Nanobody substitutions against an Actinomycetota nitroreductase

The target is a nitroreductase from Actinomycetota, and the sequence used here may cover only one domain of it.

Target sequence: MADAHTFLYRKTGGRIGARVPGGRGRMLLLDHVGAKSGTLRTSPLLYVPDGDNLVLVASKGGFPKNPAWFHNLKANPETYVQVDDERRRVHTRLATATERPRLWDLAVTVWPGYEDYRRRTDREIPLVVLEPA

The binder is a nanobody (VHH) of 121 residues, numbered sequentially along the chain rather than by an antibody scheme.

Starting nanobody: QVQLVESGGGLVQAGGSLRLSCTASGYTLIPFIMAWYRQAPGKERELVAAISLFGIAGYADSVKGRFTISRDNTKNTVSLQMDSLKPEDTAVYYCNAIDFTEIFTITKSFWGQGTQVTVSS

Structure prediction before any mutation:
């Protein structure tokens, strides 16, 4: 299912759809395969740059359960992202306990609302690191 | 809350033209993306055209060159000029607006009730 956001992002190489109005963050397109259905899905998500890596925050707006794309990546950690006009193959992994505090702080600089999401939920919000494959 | 109201549908002969309009009310901000979808009976809803806040548009291949999407941000209105209409264009056309909620990593989508377009041969 193609939504208008993914469509315009793809069509324009991210010129439309990557930059968030009024914010400092940028979005990528994440391909992920449904863990149960096997269906390829593409989701626009805010990312946090960290050197050669990109970090995704599985906040789902502070809801008590992790988003579907998080579960899909656990089942199939090799996938593709589109960052602006560039399609990249990535290996995805959960952030380690050692790096998590630094990555969380970076995420909050991109979107301060992540601190509000943390307070809204009992679950630890996963950080997913996307490494160049 | 946010409401989208479509207008401009109707019956038209093949080769004719229609202009659809959709006005978003209840917004305090201008929608990030506005789009038109269509759904023929027994078929899945499909994207027809989309336009960004900055006026950059994209079209489904089936309508490229015949349809033109535009928006007026001062009125929160999106329009679809449909020229060279074909019977295959017969469908209910739905207006769609996408915005960001206070929850930054989730986009929120709003839909109109639809307007019928019927193209007779």

The site on the target includes an N-terminal helix (A4, H5, F7, L8, K11, T12), the loop after it (R15 to R24), and strand residues M27 and P44 to L46. Loop residues S59 to G61 and the aromatics W111, Y114 and Y117 complete it. All structures and effects here come from a structure prediction model, and real binding may differ. Each mutant is made from and compared with the reference, the best design up to that point.

The first mutant is I33V/I51L. In CDR1, I33 rests against the target's A4, H5 and L8, while I51 in CDR2 only grazes that same L8. The pair is expected to hurt. The model cannot place this mutant reliably, so the blame cannot be assigned, although a shorter valine might leave a gap against the helix. The starting design remains the reference.

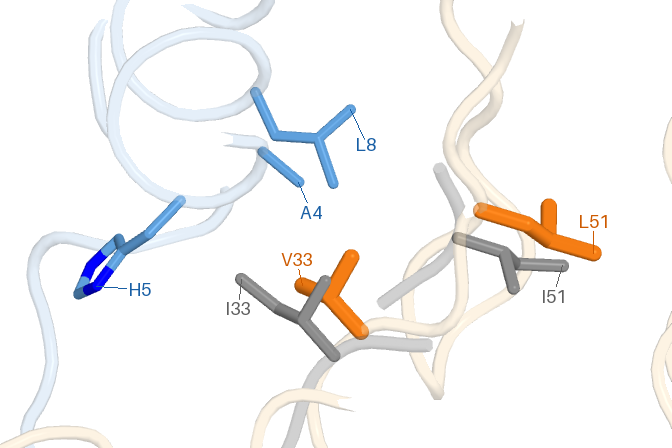
I33V/I51L beside target A4, H5 and L8, with old side chains in gray, new ones in orange and target residues in blue. Each close-up shows one of several predicted models, with close polar atoms joined by dashes; the text counts only contacts that most of the models share.

S52N/F104Y changes CDR2 and CDR3 together. S52 lies against the target's I16. F104 contacts the target's V20, L46 and W111 and has a backbone hydrogen bond to its Y117. Predicted affinity increases, and this mutant becomes the reference. N52 hydrogen bonds to the backbone of target R15, a natural job for an amide, and Y104 sits against target G61, W111 and Y117. The whole nanobody also shifts: framework Y37 loses its hydrogen bond to target A4, and framework L47 trades that alanine for the target's L8 and K11. Either substitution, or the new pose, could account for the gain.

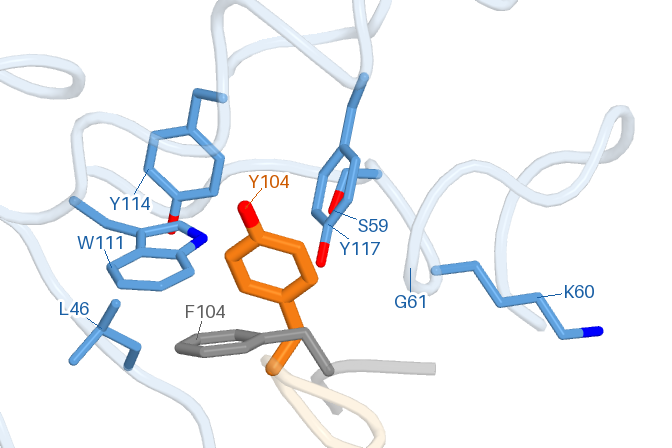
F104Y, with the old binder overlaid on the new pose, among target L46, S59 to G61, W111, Y114 and Y117.

Y104F removes only the hydroxyl from the ring that contacts target G61, W111 and Y117. The result is expected to be a weaker binder. Of those partners, phenylalanine keeps just W111. Tyrosine therefore matters in its own right when N52 is present, perhaps because its polar tip suits the exposed backbone near the target's G61. Y104 stays.

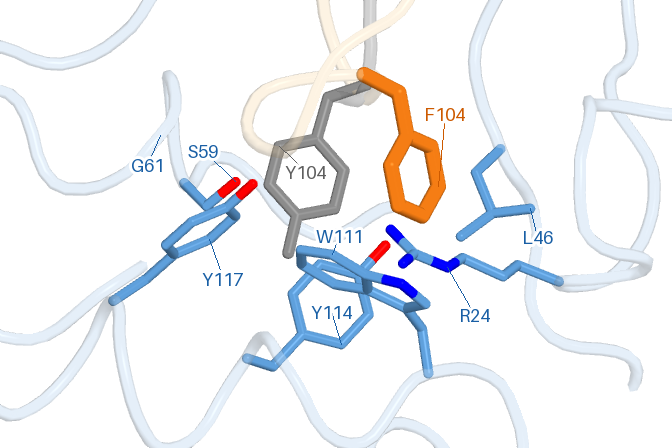
Y104F with target R24, L46, S59, G61, W111, Y114 and Y117.

In N52R/I103L, the replaced residues are the asparagine bonded to the backbone of target R15 and a CDR3 isoleucine lying on target W111. Predicted affinity decreases sharply, with no dependable pose to inspect. A long, positive side chain near the target's R15 is a plausible problem, but the leucine may contribute too. Neither is kept.

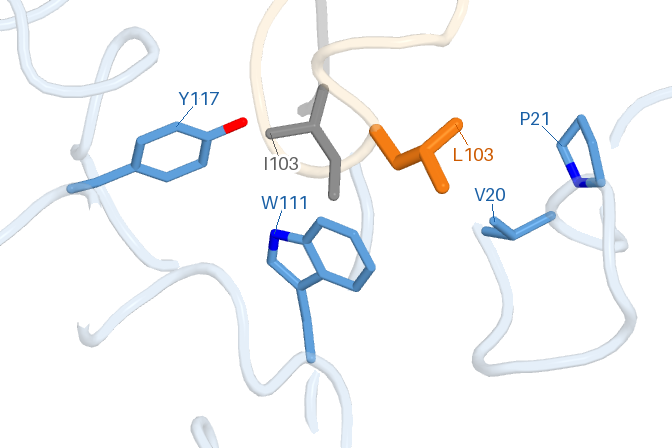
I103L near target V20, P21, W111 and Y117.

F32S/I51F alters F32 in CDR1, which covers the target's H5, G17 and P21, and I51, which now just brushes target I16. This is expected to be a much weaker binder, and it is dropped. The model again settles on no clear complex. Serine cannot cover the surface that a ring does, though added bulk at position 51 could also disturb CDR2.

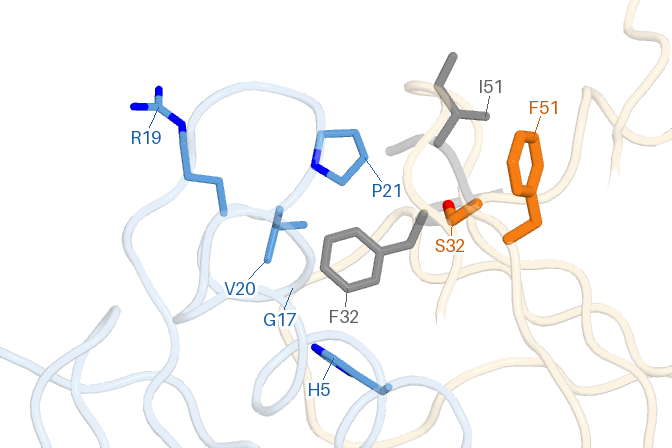
F32S/I51F with target H5, G17, R19, V20 and P21.

L53T/G58A lies entirely in CDR2, where L53 leans on target P21 and G58 has slight contact with target I16. The pair is expected to help, and both carry forward into the new reference. T53 finds no consistent partner in this mutant, and A58 only skims the target's T12 and I16. These contacts do little to explain the gain.

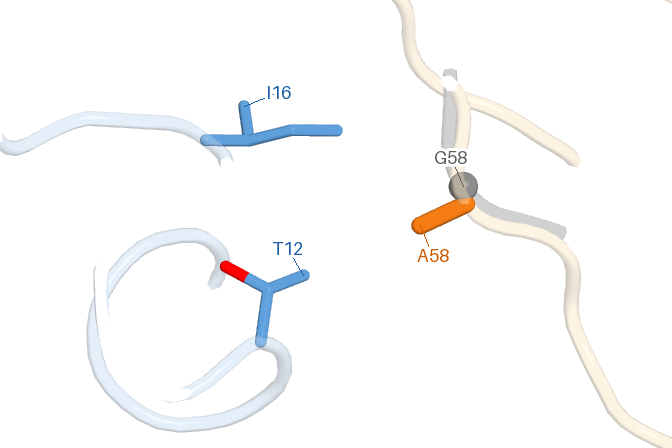
G58A next to target T12 and I16.

I98L/I103G changes two CDR3 isoleucines. I98 sits on the target's A4 and H5, and I103 at this stage scarcely reaches target R120. Predicted affinity is essentially unchanged, so the reference stands. L98 keeps H5 but loses A4, and G103 lightly touches target W111 and Y117. Nearby, binder Y104 exchanges target G61 for V20 and W111, while binder T105 comes off W111. Gains and losses may simply cancel.

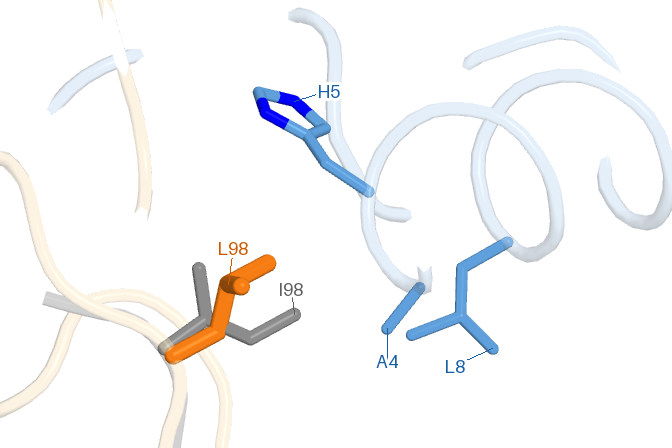
I98L against target A4, H5 and L8.

Y104R/T107Y replaces the tyrosine resting on target G61 and a CDR3 threonine that both touches and hydrogen bonds to target H5. The combination is expected to hurt badly and is discarded. R104 makes a backbone hydrogen bond to target Y117, Y107 still bonds to H5 and extends to target P44, and binder T105 loses target W111. Giving up the ring at 104 or crowding position 107 could each be costly, and this mutant cannot separate them.

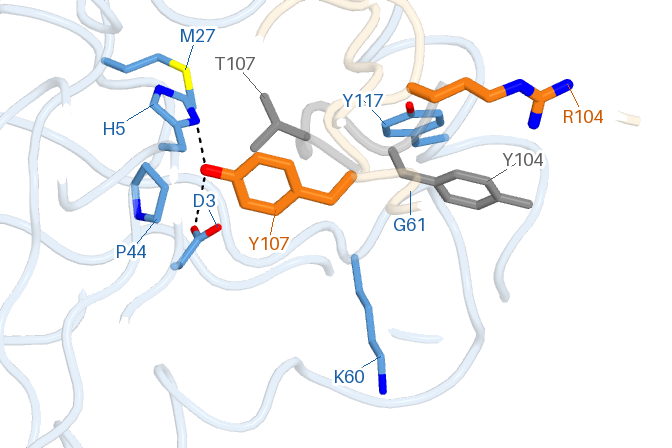
Y104R/T107Y with target D3, H5, M27, P44, K60, G61 and Y117.

E102F puts a ring in place of a CDR3 glutamate that lies against target W111. Predicted affinity holds about level. F102 contacts the target's P21 and W111 and forms a backbone hydrogen bond to its Y117, while binder I56 loses touch with target R15. Extra hydrophobic contact evidently need not bring a net gain, and E102 is retained.

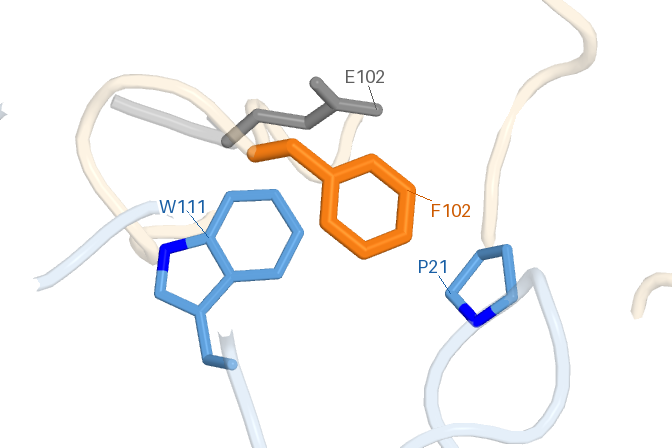
E102F beside target P21 and W111.

I103G on its own removes the side chain that only grazes target R120. This mutant is expected to be a stronger binder and takes over as the reference. G103 has only light contact with target W111 and Y117, but its neighbor Y104 moves off target G61 and onto W111. Glycine probably helps indirectly, by giving CDR3 room or flexibility to settle. The result also suggests that I98L offsets this benefit in I98L/I103G.

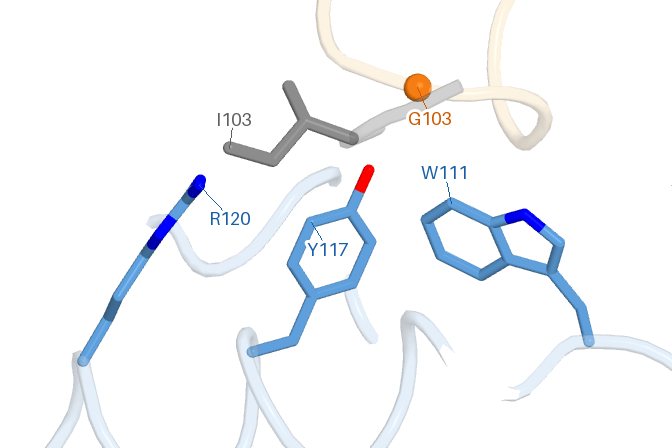
I103G with target W111, Y117 and R120.

I33V/T107F shortens I33, which in this pose lies on target I16, and replaces the threonine bonded to target H5. Predicted affinity decreases steeply, and the reference is unchanged. V33 still reaches I16, but F107 loses H5 and merely brushes target D3. Elsewhere in CDR3, F100 comes off target V20 and T105 off target Y114. The disruption seems to center on CDR3, although the valine cannot be cleared.

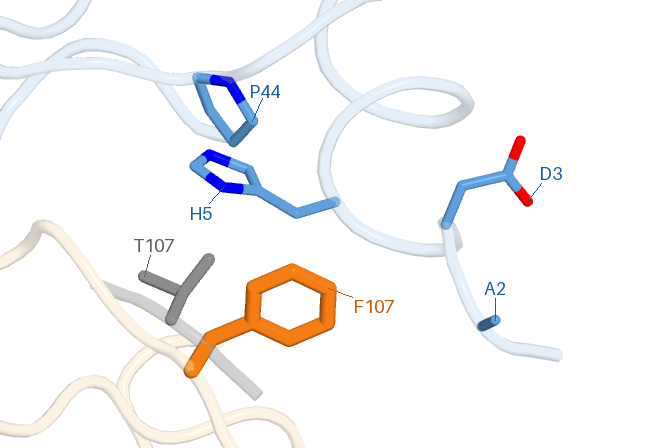
T107F near target A2, D3, H5 and P44.

I98L/E102F changes I98, on the target's A4 and H5, and E102, which now has a backbone hydrogen bond to target Y117. A much weaker binder is expected, so neither is adopted. Both new residues keep those same partners, leaving the drop unexplained by contacts. E102F is neutral when position 103 is isoleucine, so its effect may depend on the rest of the loop.

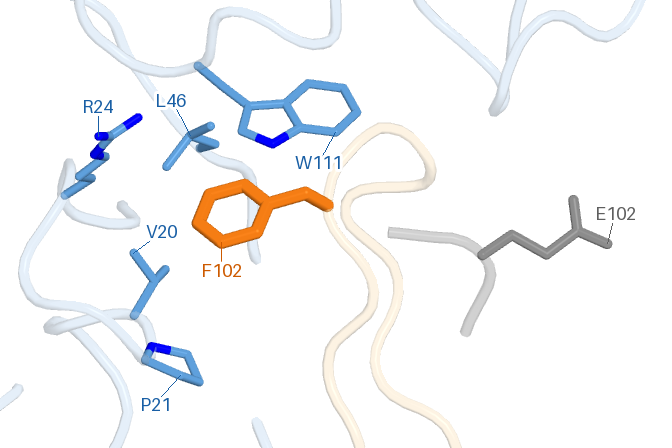
E102F, with the old binder overlaid on the new pose, among target V20, P21, R24, L46 and W111.

F100V swaps out the CDR3 ring that lies on the target's V20 and M27. The substitution is expected to hurt. Valine makes no lasting contact with the target, and binder T105 loses target Y114. This hydrophobic patch appears to need the reach of a larger side chain, and F100 stays.

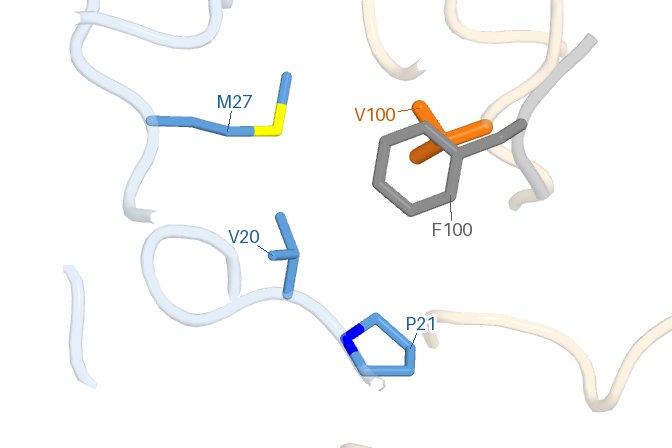
F100V with target V20, P21 and M27.

E102F/T107F introduces rings at E102, bonded through the backbone to target Y117, and at T107, bonded to target H5. Predicted affinity decreases by a wide margin, and the mutant is set aside. F102 preserves its backbone bond. F107 spreads over the target's H5, M27 and P44 but cannot supply threonine's hydroxyl, and the broader contact apparently does not compensate.

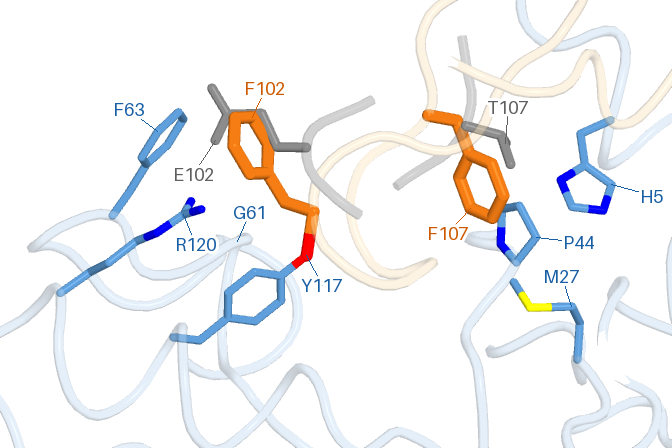
E102F/T107F with target H5, M27, P44, G61, F63, Y117 and R120.

T107F alone replaces the small polar residue held against target H5. It is expected to hurt severely, so T107 is kept. The ring leaves H5 for target P44, and binder T105 loses target Y114. This substitution is thus enough for a large loss, and may explain much of the drop in both double mutants containing it. Since Y104R/T107Y fares poorly even with a hydrogen bond to H5, bulk may matter as well as polarity.

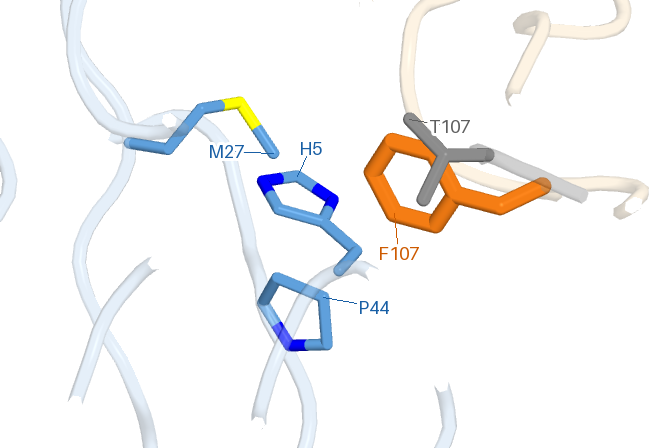
T107F beside target H5, M27 and P44.

The best design is the reference established by I103G, which carries S52N/L53T/G58A/I103G/F104Y. It is expected to be a much stronger binder than the starting nanobody, and its interface is modelled with confidence.

Final nanobody: QVQLVESGGGLVQAGGSLRLSCTASGYTLIPFIMAWYRQAPGKERELVAAINTFGIAAYADSVKGRFTISRDNTKNTVSLQMDSLKPEDTAVYYCNAIDFTEGYTITKSFWGQGTQVTVSS

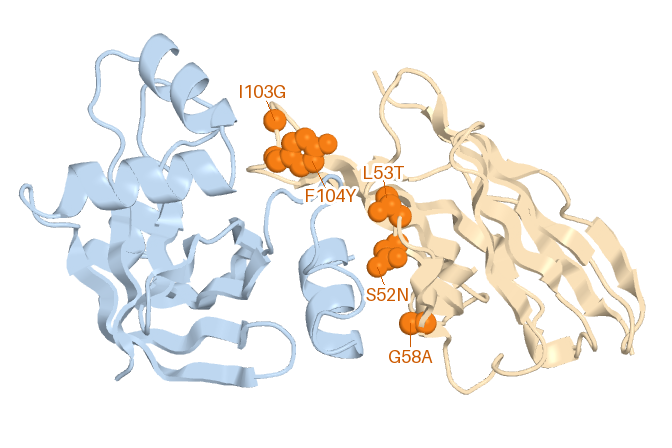
The whole final complex, with the target in pale blue, the binder in pale orange and side chains that differ from the start as orange spheres.

Against this target, the predictions favor a binder with aromatic rings on the loop around V20 and near W111. Binder F100 covers target V20 and M27, and binder Y104, preferred over phenylalanine, meets target V20, R24 and W111. Glycine is favored at the adjacent position 103, and a small, polar threonine at 107 for target H5. The evidence for F32 over target H5, G17, R19 and P21, for N52 at the backbone of target R15, and for T53 and A58 comes only from paired substitutions. Hydrophobic binder residues I33, L47, A50 and I98 line the target's first helix and I16, while E102 and T105 engage the target's W111, Y114 and Y117 region.

The predictions argue most directly against phenylalanine at binder positions 104 and 107 and valine at 100. They also discourage the tested pairs that shrink F32 or I33 or put arginine at 52 or 104, along with I98L/E102F. Extra hydrophobic bulk in CDR3 brings no predicted gain in these mutants, even where it touches more of the target.